# Nanobody variants against a Lysinibacillus methyltransferase

The starting design was a 121-residue nanobody (VHH), modelled with all three CDRs and part of its framework against a class I SAM-dependent methyltransferase from Lysinibacillus.

Target sequence: MKPHNFENNLQTYNNPSDYDALYANYQDDLHYIQRYLGTKKDPIIELACGTGRIAIPLATHGIPVFGIDLHEGMIQHAIEKAQKQNVEVQFIVQDCTQLQLPITTKFMYMTGNSFQHFLTNDSQNALLQSVKKNLQPGGEFLFDTRNTILSELSVIDKYEEQTVTSNGEQRITFHREEYNPVTQILTCHAVHQQGGKIYEDFILLRYTYPLEMMRLLQQNGFDLVHLYGTWQKHEFHAQSPSMIVHVRSL

Starting nanobody: EVQLVESGGGLVQPGGSLTLSCAASGSNFSRYLLAWYRQAPGKKRELVAGINSGLSTNYMDSVKGRFTISRDNAKNSVYLQMNSLRAEDTAVYYCTAGRESPRDGGGPGYWGQGTLVTVSS

Co-folded model of the target and the binder:
């Protein structure tokens, strides 16, 4: 099975500008980071930066940003977007679990639920150790992940999506989402029909329970600064949609 | 069987208000991005408002300050409060549900049948 391709997904929507508008304007994570940074201009590192949704606005305000992503296609798109806006960001293709960067920083972040792409305990540990290595003493790390709400995950979700590709072809996608509580992985399976071809891909999303998260953080040398349920800083509770995790390196 | 059913459309005078409702059945949409699209005759379909699972919202510029999107996950429902309606708001309004982000394969996956809103001068 093939992982879902971000750039292919953007090109298969009927109106890509509507798609960008829908996602680009969800900026509560950007606002949280801006308030945290205040007037500080110290360099920062964004992990899993994708196409630069957060990195580019921050750099526009004079903050030196390093944007890191494993996907070359996403990084290339981010570079092109930054160039069109005359904004300078240091975009780097690296594995976030094995960062080798020319700086250490006071603040790193990883938003957009990207923590869910670290599917195993080993990869979660490797990510956190990599972050710790690239933080200055007492530096802080901010990330989000979807909260584990078992009633929502216990339902197998199926749906159909119709899109028109950039060259005018019809695409029908059948989606199935199923959670495995033993591995804590949601499998988002997609079957595509386009131009007489049928092919499949999937996205895997790891869920991490709140107490599991606290243990993971402590074992990797981090103290919890804040745990919120939304980017608006609502108190975390069992039905919170997210865990907004703000930690400090010991 | 998954269904999105819109209600609350109708005829209203300029400056008036309507509340659109959308009830989802056959699946739990709490993890989904919920949105309202509209299509006027002879026009392209356009995003009106969206609300993600984290309760962050997005509005097209021409409706900011006039429209409010909200969701009630316990009722598996999404709402659009439309105030200060104008003739240009006349359209068929569609409720949608889909995954929230491009990295997760996001975008509108389900569409309702639509409900007509007519703002008569």
């Amino acid at each position: 099975m093939k992982p879902h391709n971000f750039e292919n997904n953007l090109q298969t929507y009927n109106n890509p500008s509507d798609y960008d508008a829908l996602y680009a304007n969800y900026q509560d994570d950007l606002h949280y980071i801006q308030r945290y940074l205040g007037t500080k201009k110290d360099p920062i590192i964004e992990l899993a930066c994708g196409t630069g949704r957060i990195a580019i606005p921050l750099a526009t305000h004079g903050i030196p940003v390093f944007g890191i992503d494993l996907h070359e296609g996403m990084i290339q798109h981010a570079i092109e977007k930054a160039q069109k806006q005359n904004v300078e960001v240091q975009f780097i293709v690296q594995d976030c679990t094995q960062l080798q960067l020319p700086i250490t920083t006071k603040f790193m972040y990883m938003t957009g639920n990207s923590f869910q792409h670290f599917l195993t305990n080993d990869s979660q540990n490797a990510l956190l150790q990599s972050v710790k290595k690239n933080l200055q003493p007492g530096g802080e790390f901010l990330f989000d992940t979807r909260n584990t709400i078992l009633s929502e995950l216990s339902v197998i979700d199926k749906y159909e999506e119709q899109t028109v590709t950039s060259n005018g072809e019809q695409r029908i996608t059948f989606h199935r989402e199923e959670y495995n509580p033993v591995t804590q992985i949601l499998t988002c399976h997609a079957v595509h029909q386009q131009g007489g071809k049928i092919y499949e891909d999937f996205i895997l999303l790891r869920y991490t329970y709140p107490l599991e998260m606290m243990r993971l953080l402590q074992q990797n040398g981090f103290d919890l600064v804040h745990l919120y349920g939304t980017w608006q800083k609502h108190e975390f509770h069992a039905q919170s949609p997210s865990m907004i995790v703000h930690v400090r390196s010991l | 069987e998954v269904q999105l059913v819109e209600s609350g459309g109708g005829l209203v005078q300029p400056g008036g208000s309507l509340t659109l409702s959308c009830a989802a059945s056959g699946s739990n949409f709490s993890r989904y991005l919920l949105a309202w699209y509209r299509q006027a005759p002879g026009k392209k379909r356009e995003l009106v408002a969206g609300i993600n699972s984290g309760l962050s919202t997005n509005y097209m510029d021409s409706v900011k300050g006039r429209f409010t999107i909200s969701r009630d996950n316990a009722k598996n429902s999404v709402y659009l409060q439309m105030n200060s309606l104008r003739a240009e708001d006349t359209a068929v309004y569609y409720c949608t549900a889909g995954r929230e982000s491009p990295r997760d394969g996001g975008g509108p996956g389900y569409w309702g049948q639509g409900t007509l809103v007519t703002v008569s001068s």

Numbering runs sequentially along each chain, not by an antibody scheme. Binder Leu33, Leu47, Asn52, Ser56 and Asn58 gathered around the target's Leu22, Asn25 and Tyr26. At a second, more polar patch, binder Arg31 formed salt bridges with target Asp157 and Glu177, while binder Arg99 met Glu177 and Tyr159. All structures and effects described here were computed, and none was confirmed by experiment.

## 1. R103G + G105K

The paired CDR3 swaps R103G + G105K had a negative predicted effect. Binder Arg103 had only grazed target Ile203, and binder Gly105 had brushed target Asn9 and Tyr13. The candidate could not be placed reliably, so its contacts offered no explanation, and neither swap could be blamed alone. The starting design remained the current lead.

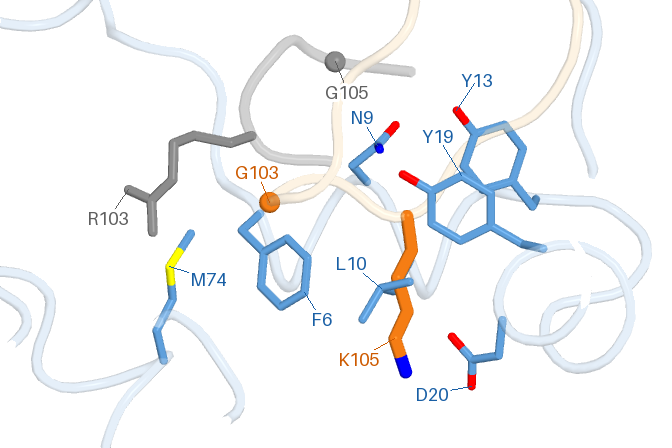
R103G + G105K laid onto the earlier design's pose, with old side chains in gray, new ones in orange and target residues, including Asn9, Tyr13 and Tyr19, in blue. Here and below, any dashes link polar atoms that lie close in one sampled model; the text follows the consensus of the predictions, so the two can differ.

## 2. R103W

With R103W, the predicted effect was strongly positive. Where arginine had scarcely reached Ile203, the binder's tryptophan lay against target His175, Cys188, His189, Ala190, Asp201, Phe202 and Ile203, and hydrogen-bonded to Asp201. A broad indole ring probably suited this face of the target's strands because it can cover surface while also donating a hydrogen bond.

The nanobody moved, gaining a hydrogen bond from its Asn28 to target Asp157 and contact between its Ser101 and target Tyr159. The gain came despite binder Gly50 and Ile51 losing backbone hydrogen bonds to target Tyr26, and binder Arg31 nearing the like-charged target Arg146. This candidate became the current lead.

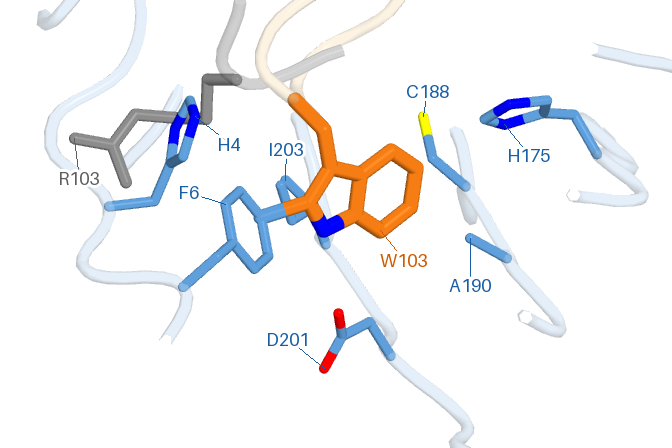
R103W, with the old binder laid onto the new pose, beside target His175, Cys188, Ala190, Asp201 and Ile203.

## 3. A35L + P102A

A35L + P102A gave a negative predicted effect. In CDR1, Ala35 had lightly touched target Leu22, whereas leucine met target Tyr19 in an altered pose. In CDR3, Ala102 kept proline's contacts with target Cys188 and Ile203. Added bulk at 35 or lost loop rigidity at 102 might have been responsible, but the swaps were not separated, and neither was kept.

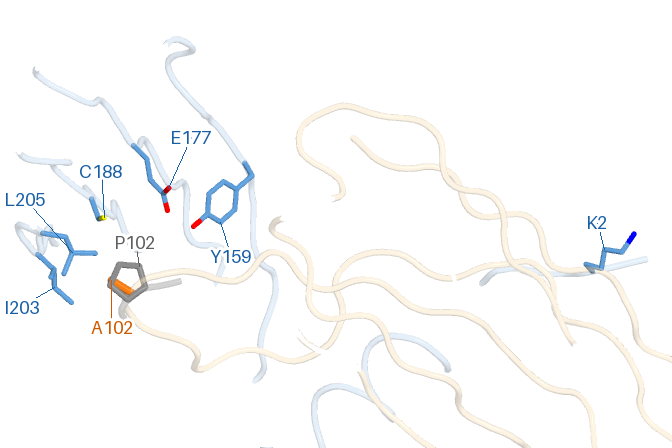
P102A with target Tyr159, Glu177, Cys188, Ile203 and Leu205.

## 4. D104G + G106Y

For D104G + G106Y in CDR3, the predicted effect was positive. Binder Asp104 had skimmed target Tyr19 and Glu161, and its replacement made no consistent contact. Binder Gly106 had formed backbone hydrogen bonds with target Tyr23 and Glu161, while Tyr106 rested against Glu161.

As the pose adjusted, binder Leu47 reached target Tyr23, and binder Asn58 traded its packing against target Asn25 for hydrogen bonds to the backbone of Leu22 and Asn25. Removing a negative charge near Glu161 may have helped, as may the new ring, but the credit belonged to the pair. Both swaps joined R103W in the current lead.

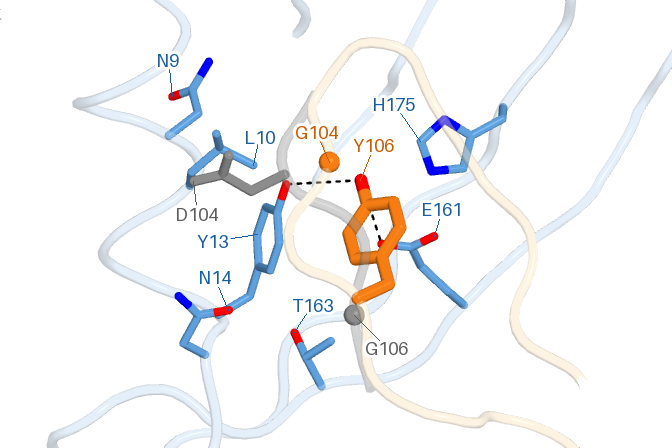
D104G + G106Y with target Asn9, Tyr13, Glu161, Thr163 and His175.

## 5. L55I

The CDR2 swap L55I produced a large negative predicted effect. Binder Leu55 had nestled against target loop residues Thr230 and Pro241, its backbone hydrogen-bonded to Gln232. Isoleucine held none of these steadily, and in the changed pose binder Leu33 and Asn52 left target Tyr26. Isoleucine matches leucine in size but branches nearer the backbone, so shape probably mattered beyond hydrophobicity. Leu55 stayed.

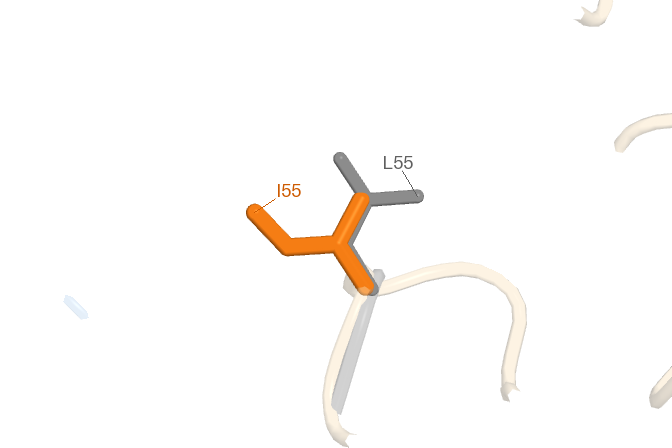
L55I, with the old binder laid onto the new pose and no target residue near enough to draw.

## 6. S56R

After S56R, the predicted effect was sharply negative. Ser56 in CDR2 had sat against target Tyr26 and Asp28. Arginine formed a salt bridge with Asp28, hydrogen-bonded to target His31 and touched Asn25, but gave up Tyr26. The nanobody also shifted, parting its Leu33 from Tyr26 and its Leu47 from target Tyr23. Accommodating the long side chain apparently cost more packing than the polar contacts repaid, and the swap was dropped.

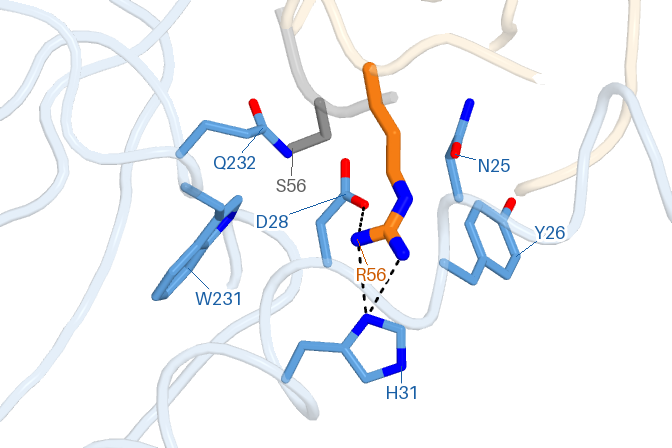
S56R with target Asn25, Tyr26, Asp28 and His31.

## 7. S53Q

The candidate carrying S53Q showed a strongly negative predicted effect. Ser53 in CDR2 had hydrogen-bonded to target Arg146, whereas glutamine leaned on target Pro241. The pose changed, and nearby binder Leu55 lost its hold on target Thr230 and Gln232. Although also polar, glutamine was probably too long to take serine's place. The current lead was unchanged.

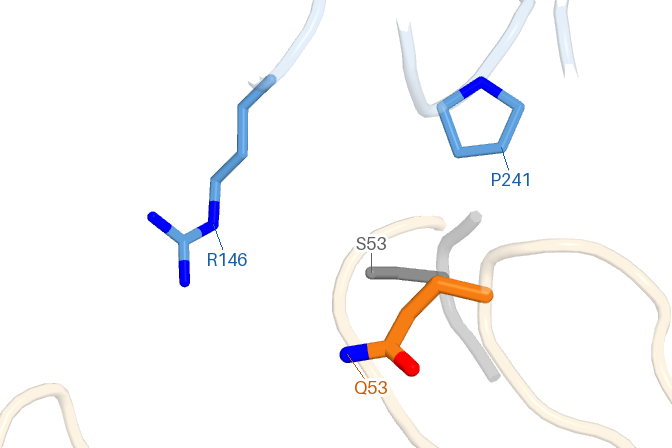
S53Q with target Arg146 and Pro241.

## 8. A97I

At the base of CDR3, A97I had a heavily negative predicted effect. Alanine had made only glancing contact with target Tyr23, and isoleucine found no lasting partner, so local contacts explained little. The larger residue may have disturbed how the loops sat, since binder Asn28, Leu47 and Leu55 lost packing against target Asp157, Tyr23 and Thr230, respectively. Ala97 was retained.

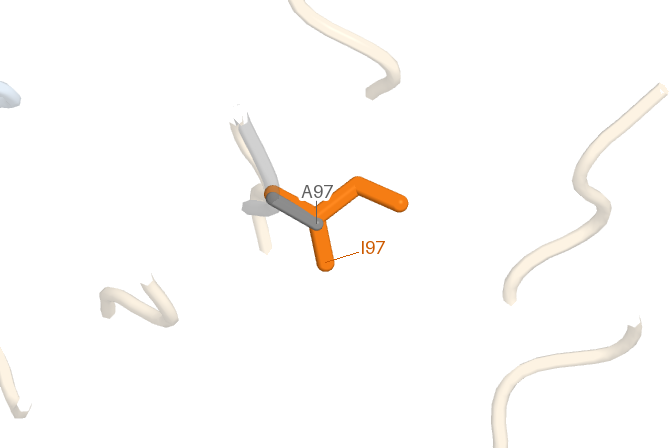
A97I, with no target residue close enough to be shown.

## 9. L33I

The predicted effect of L33I was essentially neutral. Both side chains at this CDR1 position lay against target Tyr23 and Tyr26. Unlike the site around binder Leu55, this aromatic surface seemed to accept either branching pattern. With no clear gain, the current lead kept leucine.

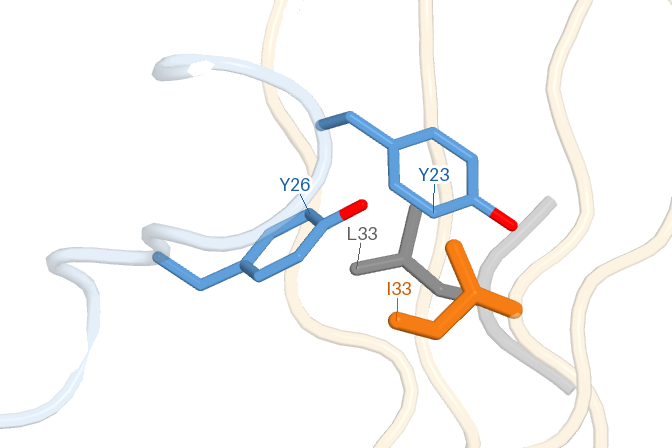
L33I with target Tyr23 and Tyr26.

## 10. W103G

W103G brought a large negative predicted effect. Glycine surrendered the ring's broad coverage of the target strands and its hydrogen bond to Asp201, leaving only faint contact with target His4 and Ile203. The nanobody moved, and its Asn58 lost the hydrogen bonds to the target backbone. Together with candidate 2, this suggested that the tryptophan side chain was an anchor, and it stayed in the current lead.

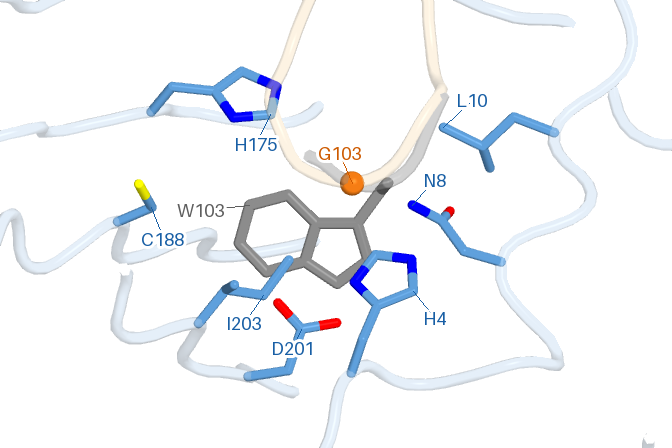
W103G with target His4, His175, Cys188, Asp201 and Ile203.

## 11. L55G

For L55G, the predicted effect was strongly negative. Like isoleucine, glycine failed to maintain the contacts with target Thr230, Gln232 and Pro241. Binder Arg31 gained a salt bridge to target Asp157 in the new pose, but binder Leu47 and Asn58 lost contacts. Both removing and reshaping the side chain had now hurt, pointing to a specific fit for leucine, which was kept.

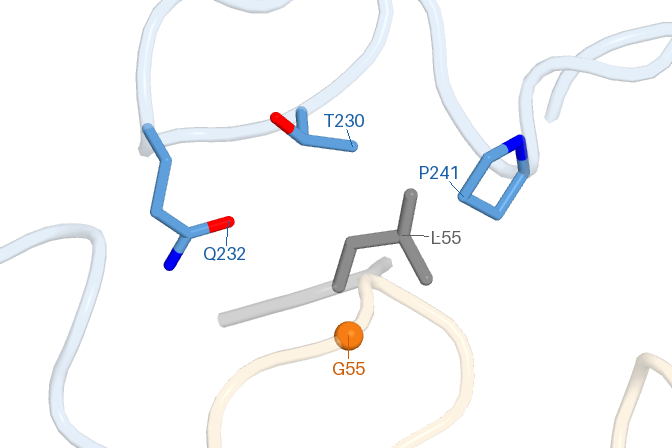
L55G with target Thr230, Gln232 and Pro241.

## 12. S53Y + S56K

Combining S53Y + S56K gave a sharply negative predicted effect. Binder position 53 exchanged its hydrogen bond to target Arg146 for contact with Pro241. Binder Lys56 touched target Ala24 and formed a salt bridge with Asp28, but lacked serine's contact with Tyr26. New salt bridges from binder Arg31 to target Glu152 and Asp157 did not rescue the displaced pose. The swaps were not tested separately, though the result agreed with candidates 6 and 7 in suggesting a need for small residues. Both serines stayed.

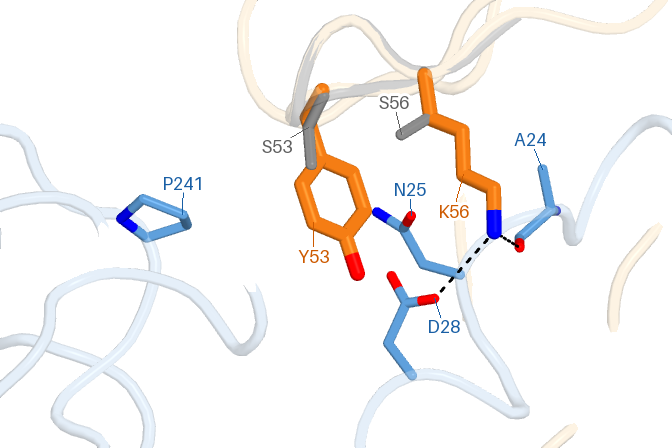
S53Y + S56K, with the old binder laid onto the new pose, beside target Ala24, Asn25, Asp28 and Pro241.

## 13. Y106W

With Y106W, the predicted effect was large and negative. Binder Tyr106 had rested on target Glu161, whereas tryptophan met target Tyr23 instead. Binder Leu47 lost that same tyrosine, and binder Leu55 came away from target Pro241. The bigger ring plausibly pushed the nanobody into a poorer seat, and the swap was set aside.

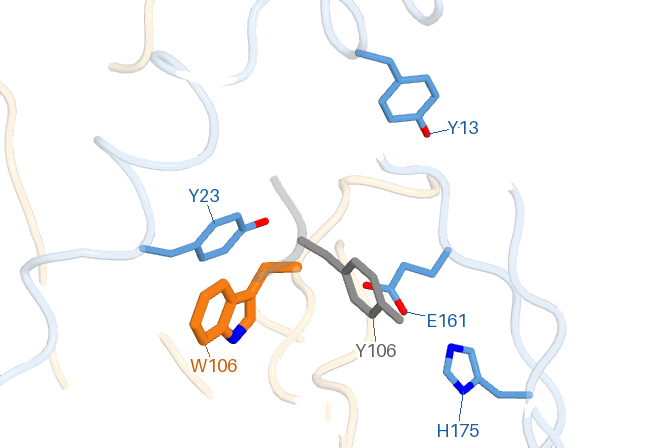
Y106W with target Tyr13, Tyr23, Glu161 and His175.

## 14. G54P + G98L

The predicted effect of G54P + G98L was strongly negative. Gly54 in CDR2 had just reached target Thr230, Pro241 and Ser242, while proline made no stable contact. Gly98 in CDR3 had grazed target Tyr23, while leucine pressed against Tyr19. The pose slid, moving binder Leu33 off target Tyr26 and onto Leu22. Either glycine may have provided necessary room or backbone freedom, but their roles could not be separated. Neither swap was adopted.

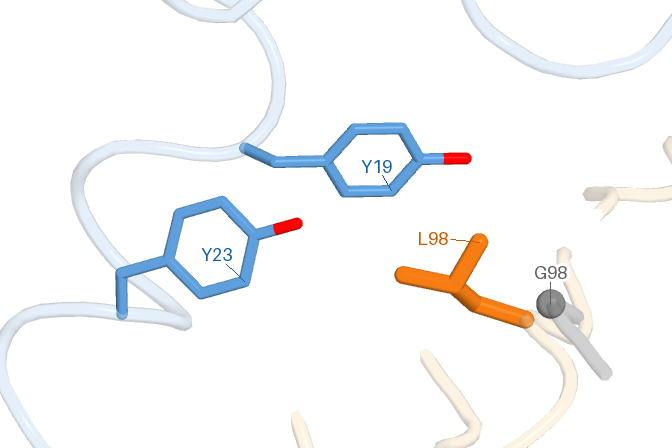
G98L with target Tyr19 and Tyr23.

## The best design

Candidate 4, carrying R103W + D104G + G106Y, was the best overall. Its predicted effect relative to the start was strongly positive, and its interface was modelled with confidence.

Final nanobody: EVQLVESGGGLVQPGGSLTLSCAASGSNFSRYLLAWYRQAPGKKRELVAGINSGLSTNYMDSVKGRFTISRDNAKNSVYLQMNSLRAEDTAVYYCTAGRESPWGGYGPGYWGQGTLVTVSS

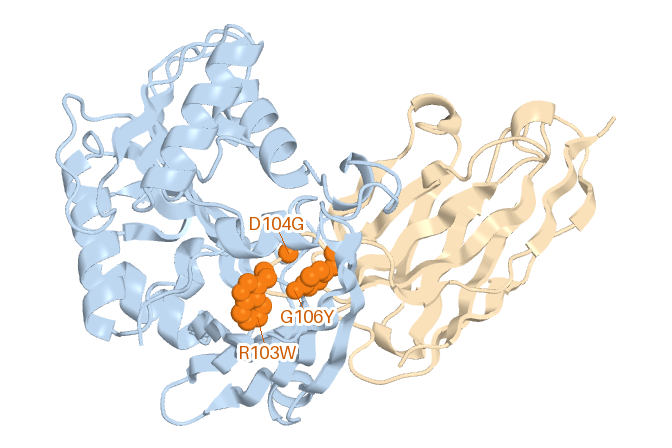
The whole final complex, with the target in pale blue, the binder in pale orange and the side chains that differ from the start as orange spheres.

## What this target wants from a binder

The predictions favored tryptophan at binder position 103, covering the target strands around Cys188 and Ile203 and bonding to Asp201. They also favored binder Gly104 paired with Tyr106, whose ring lay on target Glu161. In CDR2, they preferred leucine at 55 against target Thr230 and Pro241, with small, polar serines at 53 and 56. Position 33 accepted leucine or isoleucine against target Tyr23 and Tyr26. Binder Arg31 and Arg99 supplied salt bridges to the acidic patch around target Glu177, though neither was varied.

The predictions disfavored glycine at 55 or 103, isoleucine at 55 or 97, long side chains at 53 or 56, and tryptophan at 106. R103G + G105K, A35L + P102A and G54P + G98L were unfavorable as pairs. Every strongly negative candidate shifted the pose and lost the contact between binder Leu47 and target Tyr23, even when it gained salt bridges. The predictions thus favored keeping the nanobody seated on the target's tyrosines over adding charge pairs at their expense.